Target, an SRPBCC family protein from Bacteria: MFEIRKTMHIPQPPARVYAAARQVEKFPEVLPNLDSARVLEDEGNGSLITEWTATLKVGPMSKKIVWTERDIWNEAELSCRFELVKGDMKVYHGNWAFIEQDGGTQVQLNVDFELGIPMLGPMVNSIANQVMEQNCDELLEGLKAIAAQEAGSAG
Starting binder, a nanobody: QVKLQQSGGGLVQPGGSLRLSCAASESIASVLATGWYRQAPGNQRELVATIINSGSTEYADSVKGRFTISRDNAKNTVYLQMNNLEPGDTAVYYCNLLNLGFFPSFLDYWGQGTQVTVSS

A model of the two together, with the target as the first chain:
């Protein structure tokens, strides 16, 4: 199991960044690897079931990927816990935290994952960790873009 | 969809050699990792060898020095050269292609399997 811990500074207030992150349907607009994201079900108490789709391309090869998460948002804490409900990985869960810092927000993104492909060697496991770290960086850059769009639109 | 067609197995005496081939229906130049696994009856599938797009390789301890993985991107084919074969190498051998996607997804493709039998 791999543990990814990333932070990013976003120059907007924590409540605004939290609200931007909760707008899951906007991530496909800023992340070219995502085709769609939508809320399937509101379970109450901040818990949403979300569905995500992407097209994974490798040269001329492609595959449509669909997965679902449970995303548990906590407005009082300005945080989210998420976990995989349906998808390809064996383990996928984590959390977001939105902490006031230096006149803006320190966003913390923590992800634990495991591919579930039996007997991967150390070399492939190291590369999988690097790819997932890059994916987390891209997700954070997407959030920064969404937060910036909302600041411009609201103003 | 990628199709993997395997060939090159069969029956061989101890000390002999075989070359396994795994031909992909599409380009493999951008594939992150390609590899060979094997499964003997009653056992779990185990990694034999991996080659990544940089050309770096990794081998199970039991085959180091005897097996060599390679890939030919022009032919979209991954090879496993197996020398000095032992009865313990008897198994069904599977090739695999792996790439990783955006959260939480991956692509893996498996060949149909090729029997290798080393007679004692």
């Amino acid at each position: 199991m791999f543990e990814i811990r990333k932070t990013m500074h976003i120059p907007q207030p924590p409540a605004r960044v939290y609200a931007a992150a909760r707008q899951v349907e906007k991530f496909p607009e800023v992340l070219p690897n995502l085709d769609s994201a939508r809320v399937l079900e509101d379970e109450g108490n901040g818990s949403l079931i979300t569905e995500w789709t992407a097209t994974l391309k490798v040269g001329p090869m492609s595959k449509k990927i669909v997965w679902t998460e449970r995303d548990i948002w906590n407005e009082a804490e300005l945080s989210c816990r998420f976990e995989l409900v349906k998808g390809d990985m064996k383990v996928y869960h984590g959390n977001w935290a939105f902490i006031e810092q230096d006149g803006g927000t320190q966003v913390q993104l923590n992800v634990d994952f495991e591919l579930g492909i039996p007997m991967l060697g150390p070399m492939v496991n190291s590369i999988a960790n690097q790819v997932m770290e890059q994916n987390c960086d891209e997700l954070l850059e997407g959030l920064k873009a969404i937060a910036a769009q909302e600041a411009g639109s609201a103003g | 969809q990628v199709k993997l067609q395997q060939s090159g197995g069969g029956l061989v005496q101890p000390g002999g050699s075989l070359r396994l081939s795994c031909a992909a229906s599409e380009s493999i130049a951008s594939v992150l990792a390609t590899g060979w696994y094997r499964q003997a009856p009653g056992n779990q599938r185990e990694l034999v060898a991996t080659i990544i797009n940089s050309g770096s390789t990794e081998y199970a301890d039991s085959v180091k020095g005897r097996f060599t993985i390679s890939r030919d991107n022009a032919k979209n084919t991954v090879y496993l050269q197996m020398n000095n074969l032992e009865p313990g190498d008897t198994a069904v051998y599977y090739c695999n292609l792996l790439n990783l996607g955006f959260f939480p997804s991956f692509l893996d493709y498996w060949g149909q399997g090729t029997q290798v039998t080393v007679s004692s």

The binder sits on a largely greasy surface. Helix residues of the target (M123, V124, I127, A128, V131, N135, L139) form one side, strand residues (L56, V58, M61, K63, I65, W67, Y92) another, and loops carrying L31, L34, M89, I117 and P118 fill in the edges. In the starting binder, CDR3 covers most of this ground, CDR2 meets the target's helix around M123, and CDR1 reaches V58, P60, V124 and I127. Numbers simply count along each chain as shown, not by an antibody scheme.

All structures and outcomes here are computed predictions; none was measured in an assay. Each candidate is compared with the baseline, the best design so far.

### Candidate 1: positions 27 and 105

The edits are S to D at position 27 and S to G at position 105. In the baseline, S27 in CDR1 touches the target's P60, and S105 in CDR3 rests against its I65. Does a charge at one site and a lost side chain at the other matter?

Predicted affinity stays about level, so the baseline is kept. D27 still touches P60, while G105 has only slight contact with I65 and M89. Both spots seem tolerant, probably because small side chains contribute little there.

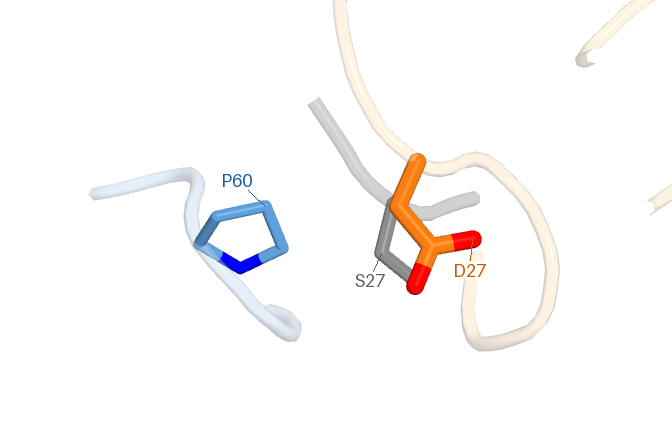
S to D at position 27, with the target's P60; the old side chain is gray, the new one orange and the target blue. Throughout, dashed lines are the polar contacts of just the one model drawn; the text goes by what most predictions agree on, which may be fewer bonds.

### Candidate 2: positions 31 and 52

The edits are V to F at position 31 in CDR1 and I to V at position 52 in CDR2. V31 only grazes the target's V58 and M61; I52 lies against M123 and I127. What happens when one side chain grows and the other shrinks?

The pair is predicted to boost binding and becomes the new baseline. F31 now makes firm contact with V58, and V52 keeps M123 but gives up I127. A likely reason is that the larger aromatic ring covers more of the greasy strand, though the two edits were not separated.

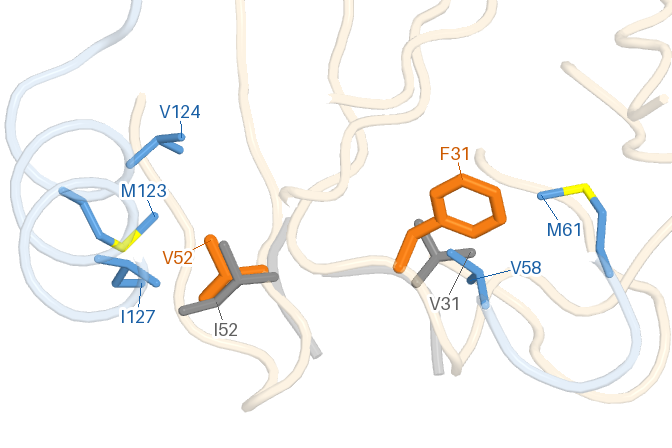
V to F at position 31 and I to V at position 52, with the target's V58, M61, M123, V124 and I127.

### Candidate 3: positions 56 and 106

The edits are S to R at position 56 and F to N at position 106. S56 in CDR2 has slight contact with M123, while F106 in CDR3 lies against the target's D88, M89, L115 and I117. Can an arginine make up for a missing phenylalanine?

This candidate comes out behind in the prediction, and the baseline stands. R56 gains contact with M123, but N106 keeps only weak touches on D88, M89 and I117. Small and polar, asparagine probably suits this greasy patch poorly.

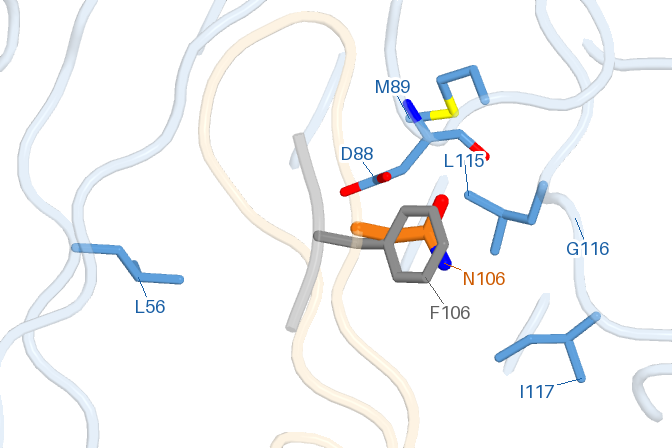
F to N at position 106, with the target's L56, D88, M89, L115, G116 and I117.

### Candidate 4: positions 30 and 58

The edits are S to G at position 30 and E to H at position 58. S30 touches V58 of the target. E58 in CDR2 lies against G121 and M123, and its side chain hydrogen-bonds to the backbone of M123. Can histidine fill that role?

Predicted affinity decreases, so the baseline does not change. H58 moves its contact to P122 and the bond to M123 is gone; G30 barely reaches V58. The lost hydrogen bond is a plausible cause, but the glycine may share the blame.

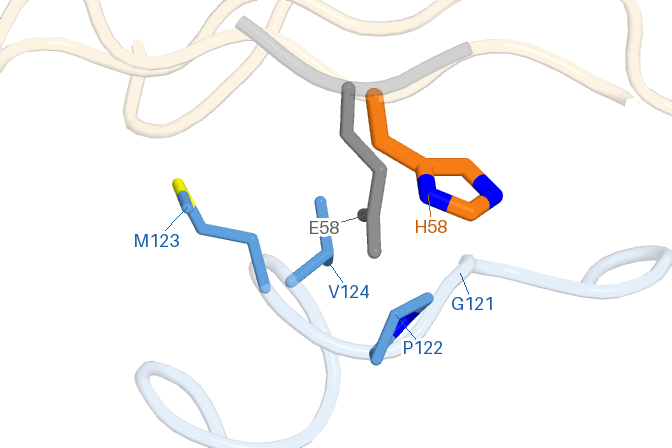
E to H at position 58, with the target's G121, P122, M123 and V124.

### Candidate 5: positions 52 and 105

The edits are V to I at position 52, restoring the starting residue, and S to G at position 105. V52 touches M123, and S105 touches I65. Is the extra carbon of isoleucine worth having?

The prediction puts this candidate level with the baseline, which is retained. I52 regains I127 alongside M123, while G105 loses most of its hold on I65. Valine and isoleucine are both greasy and close in size, which may be why the swap hardly registers.

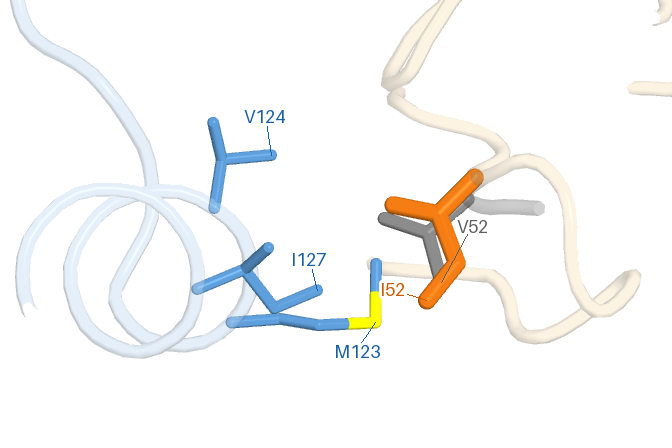
V to I at position 52, with the target's M123, V124 and I127.

### Candidate 6: positions 56 and 58

The edits are S to T at position 56 and E to Y at position 58. S56 merely brushes M123; E58 contacts G121 and M123 and bonds to the M123 backbone. Would a large aromatic ring serve better than the acid?

The pair is expected to reduce affinity, and the baseline carries on. T56 gains M123, and Y58 lies against G121 and P122, but without the bond to M123. Added contact apparently does not repay the lost hydrogen bond.

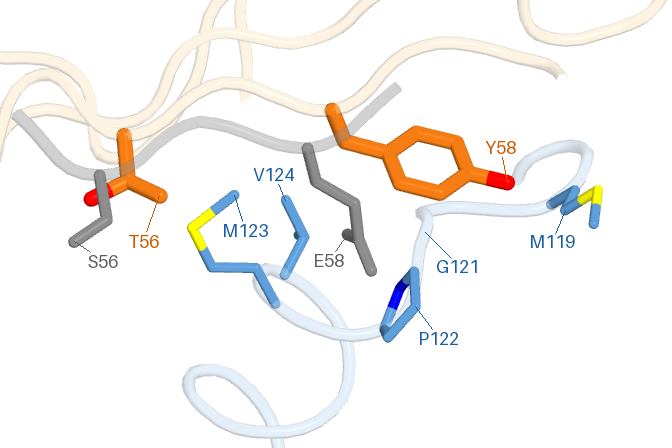
S to T at position 56 and E to Y at position 58, with the target's M119, G121, P122, M123 and V124.

### Candidate 7: positions 58 and 99

The edits are E to T at position 58 and N to L at position 99. E58 has the contacts and bond just described, and N99 in CDR3 lightly touches the target's K57 and V58. What if the acid is shortened while CDR3 gains a greasy residue?

Predicted affinity falls steeply; the baseline is unchanged. T58 hardly meets M123 and no longer bonds to it, while L99 finds L56. Threonine is probably too short to replace glutamate here, although the effect of L99 cannot be told apart.

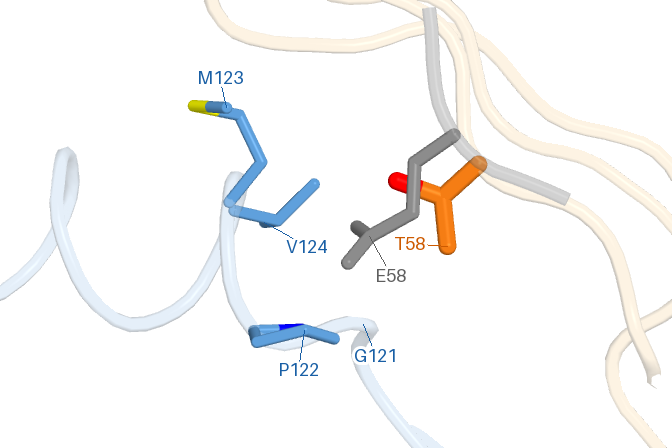
E to T at position 58, with the target's G121, P122, M123 and V124.

### Candidate 8: positions 98 and 107

The edits are L to S at position 98 and L to F at position 107, both in CDR3. L98 lies against I117 of the target, and L107 against L56 and K63. How much do these two leucines matter?

The candidate lands far behind in the prediction, leaving the baseline in place. The model settles on no reliable placement for either new side chain, so there are no contacts to interpret. Serine's loss of greasy surface beside I117 is one possible factor.

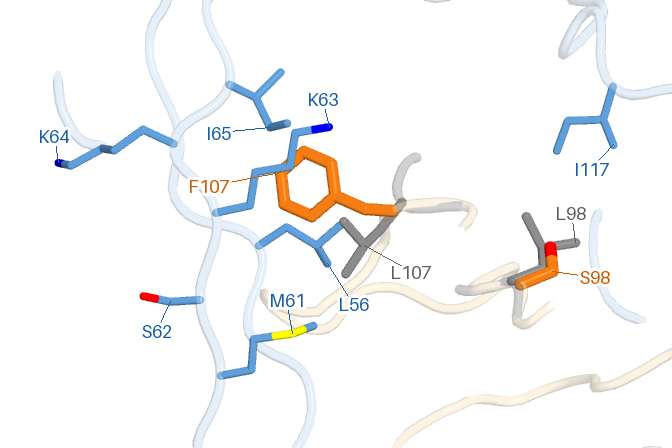
L to S at position 98 and L to F at position 107, laid onto the earlier design's pose, with the target's L56, M61, S62, K63, K64, I65 and I117.

### Candidate 9: positions 50 and 107

The edits are T to R at position 50 and, again, L to F at position 107. T50 in CDR2 touches V124; L107 touches L56 and K63. Does either site welcome a bigger side chain?

Together they are predicted to diminish binding severely, and the baseline holds. R50 still meets V124, and F107 even adds V58, yet Y37 and W110 of the binder lose P118. Bulk or charge beside V124 may be unwelcome, but the contacts do not settle which edit is at fault.

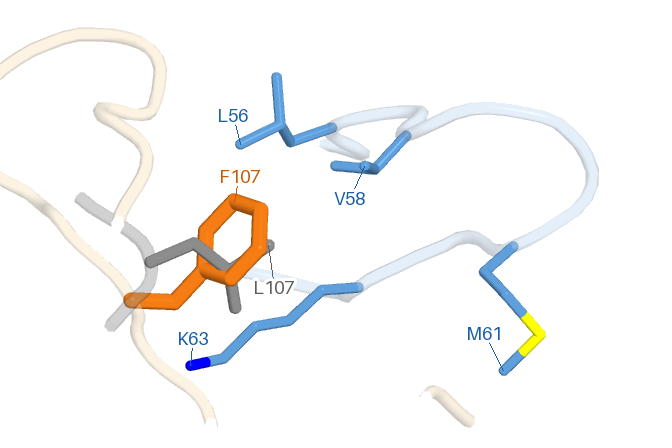
L to F at position 107, with the target's L56, V58, M61 and K63.

### Candidate 10: positions 31 and 107

The edits are F to I at position 31 and L to K at position 107. F31 rests on V58, and L107 on L56 and K63. Can CDR1 do without its ring, and CDR3 accept a charge?

Predicted affinity drops, so the baseline remains. I31 keeps V58, but K107 sits near the target's K63, which is also positively charged. Repulsion between the two lysines is a reasonable suspect, with the change at position 31 a possible contributor.

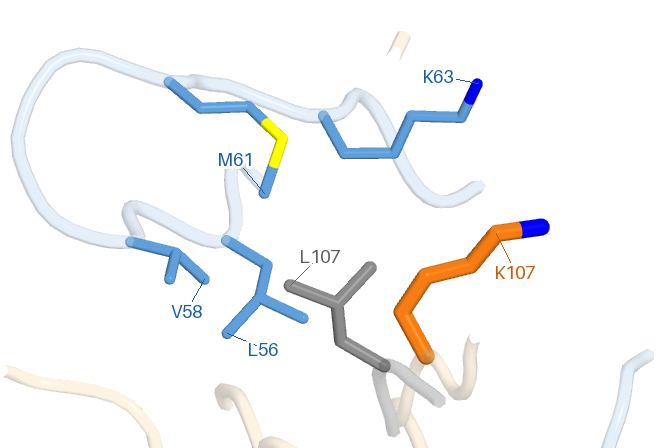
L to K at position 107, with the target's L56, V58, M61 and K63.

### Candidate 11: positions 56 and 58

The edits are S to P at position 56 and E to N at position 58. S56 grazes M123, while E58 touches G121 and M123 and bonds to the M123 backbone. Is a shorter polar residue enough?

It comes out behind in the prediction, and the baseline is kept. P56 gains M123, but N58 contacts P122 instead and makes no bond to M123. Asparagine, shorter and uncharged, probably cannot stand in for glutamate.

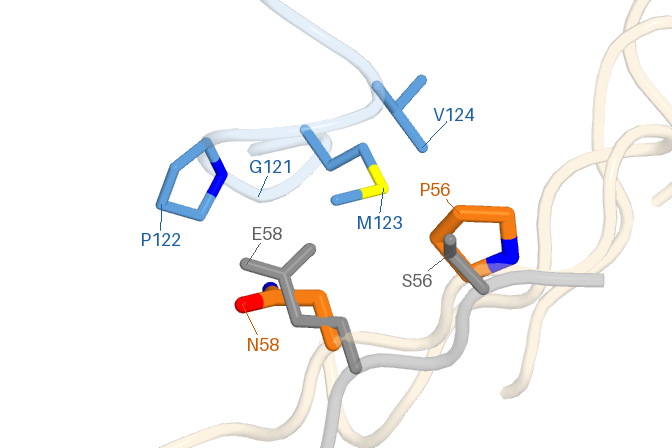
S to P at position 56 and E to N at position 58, with the target's G121, P122, M123 and V124.

### Candidate 12: positions 50 and 101

The edits are T to L at position 50 and G to S at position 101. T50 touches V124. G101 in CDR3 uses its own backbone to hydrogen-bond with the target's N135. Will a greasier CDR2 and a small side chain in CDR3 help?

Predicted affinity decreases by a wide margin; the baseline stays. L50 still meets V124, while S101 touches L56 and loses the bond to N135. That loss may matter, but leucine at position 50 is an equally open suspect.

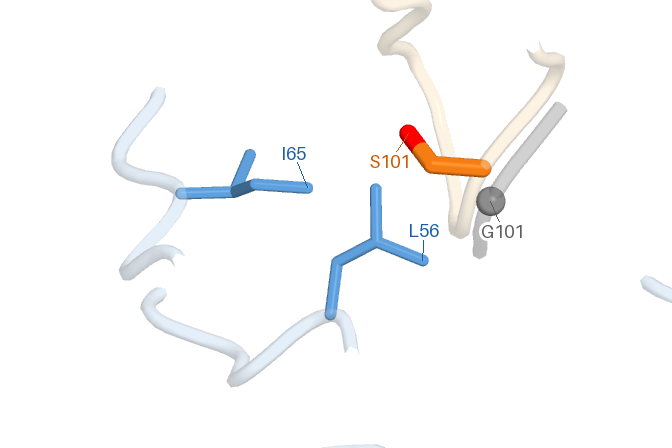
G to S at position 101, with the target's L56 and I65.

### Candidate 13: positions 101 and 105

The edits are G to N at position 101 and S to Y at position 105. G101 makes its backbone bond to N135, and S105 lies against I65. Can a tyrosine gain more than the loop gives up?

The pair is predicted to weaken binding, so the baseline is not replaced. N101 touches L56 without the N135 bond, and Y105 reaches L56, I65 and D88. More contact again fails to bring a better prediction, perhaps because the backbone bond is lost.

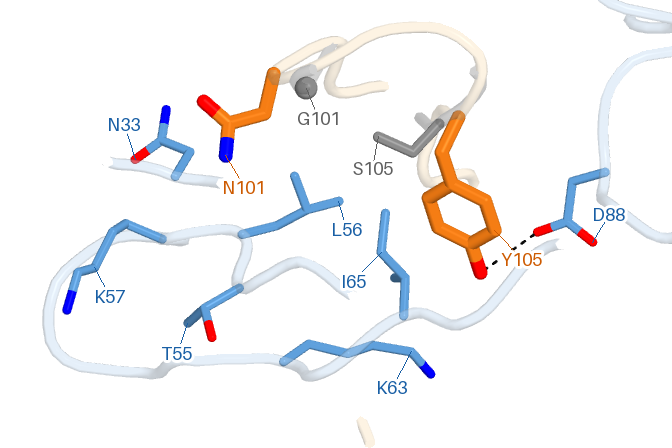
G to N at position 101 and S to Y at position 105, with the target's N33, L56, K57, T55, K63, I65 and D88.

### Candidate 14: positions 53 and 54

The edits are N to K at position 53 and S to D at position 54, neighbors in CDR2. Neither N53 nor S54 holds a steady contact with the target. Can edits away from the interface change anything?

This candidate comes out ahead in the prediction and is the new baseline. K53 and D54 make no steady contact either, so the contacts do not explain the gain.

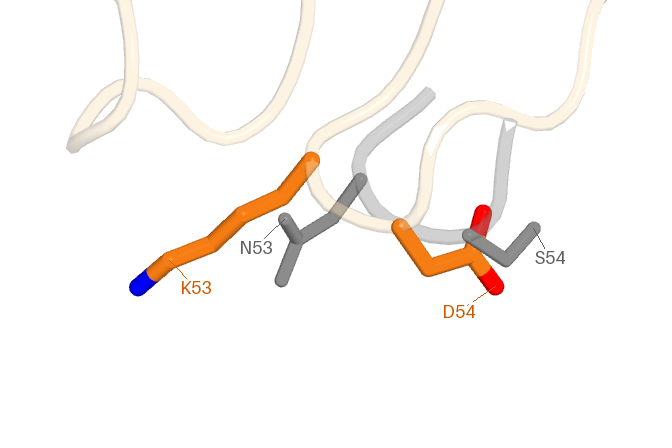
N to K at position 53 and S to D at position 54, with no target residue close enough to be drawn.

### Candidate 15: positions 50 and 103

The edits are T to F at position 50 and F to Q at position 103. T50 touches V124, and F103 in CDR3 lies against the target's Y92, N135 and C136. What if the ring leaves CDR3 and another appears in CDR2?

Binding is predicted to suffer badly, and the baseline stands. Neither new side chain gets a dependable position in the model. Glutamine's polarity probably fits poorly where phenylalanine sat, but F50 may be just as harmful.

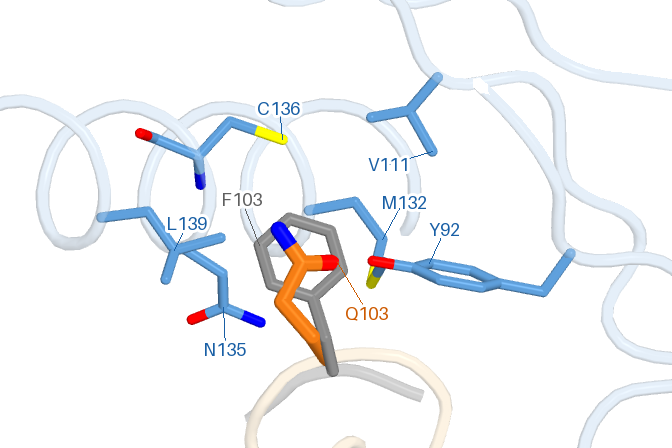
F to Q at position 103, with the target's Y92, V111, M132, N135, C136 and L139.

### Candidate 16: positions 103 and 108

The edits are F to L at position 103 and D to E at position 108. F103 touches Y92, N135 and C136, and D108 only skims I117. Does this part of CDR3 need a ring, or just a greasy side chain?

The pair is expected to enhance affinity and becomes the baseline. L103 contacts W67, Y92, N135 and L139, and its backbone hydrogen-bonds to N135; E108 now rests on I117. Leucine is smaller but still greasy, which seems to suit this pocket, though E108 may also help.

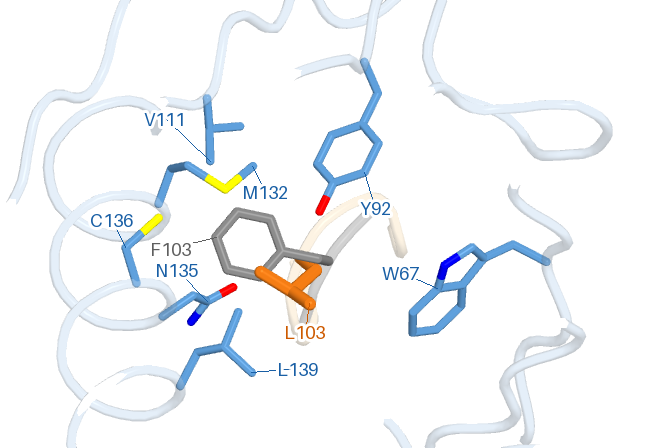
F to L at position 103, with the target's W67, Y92, V111, M132, N135, C136 and L139.

### Candidate 17: positions 102 and 104

The edits are F to H at position 102 and P to Y at position 104. F102 lies against L31, L34 and N135 of the target, and P104 against W67, L84, M89 and Y92. Can polar bonds replace greasy contact at the tip of CDR3?

Predicted affinity decreases greatly, and the baseline is retained. H102 hydrogen-bonds with N33, N135 and E138 but leaves L31 and L34; Y104 keeps M89 and Y92 but leaves W67 and L84. The new bonds probably do not repay the lost greasy contact.

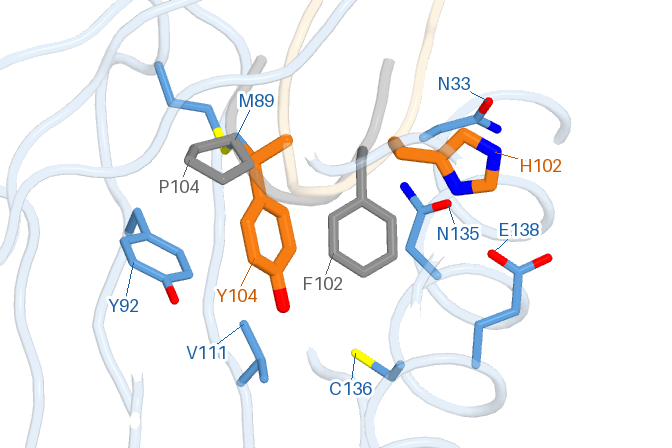
F to H at position 102 and P to Y at position 104, with the target's N33, M89, Y92, V111, N135, C136 and E138.

### The final design and what the target wants

The best design is the baseline from candidate 16, predicted to bind far better than the starting one: QVKLQQSGGGLVQPGGSLRLSCAASESIASFLATGWYRQAPGNQRELVATIVKDGSTEYADSVKGRFTISRDNAKNTVYLQMNNLEPGDTAVYYCNLLNLGFLPSFLEYWGQGTQVTVSS

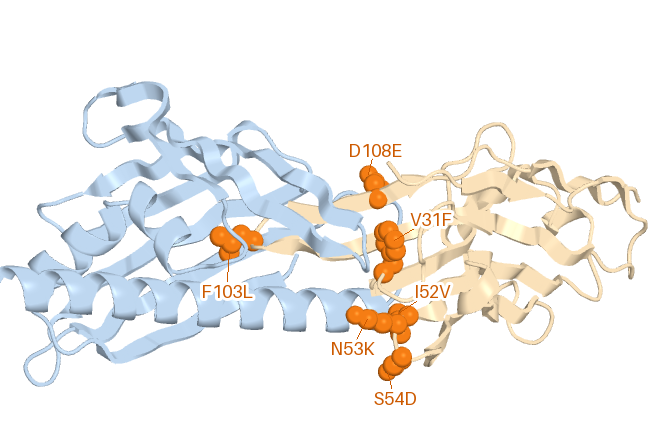
The whole final complex, with the target pale blue, the binder pale orange and the side chains that differ from the start as orange spheres.

The predictions favor a greasy CDR3 against this target. F102, L103, P104, F106 and L107 cover its L31, L34, W67, Y92, M89, I117 and L56, and L98 adds to I117. Polar replacements at 98, 102, 103, 106 and 107 all appear in candidates that fall behind, always with a second edit. Greasy is not enough by itself: both candidates with F107 do poorly, and leucine at 103 appears in a better design than phenylalanine. A lysine at 107 would face the target's K63.

In CDR2, glutamate is the favored residue at position 58, where its side chain bonds to the backbone of M123. Histidine, tyrosine, threonine and asparagine all lose that bond and all fall behind. Threonine is the safe choice at position 50, since arginine, leucine and phenylalanine each appear in a far weaker candidate, though never alone. Valine and isoleucine look interchangeable at 52. Extra contact from position 56 rescues none of its candidates.

In CDR1, phenylalanine at 31 is favored for covering V58. Glycine at 101 is best left alone: both replacements lose its backbone bond to N135 and fall behind. Position 105 tolerates glycine. The K53 and D54 pair is worth keeping, even though its benefit remains unexplained.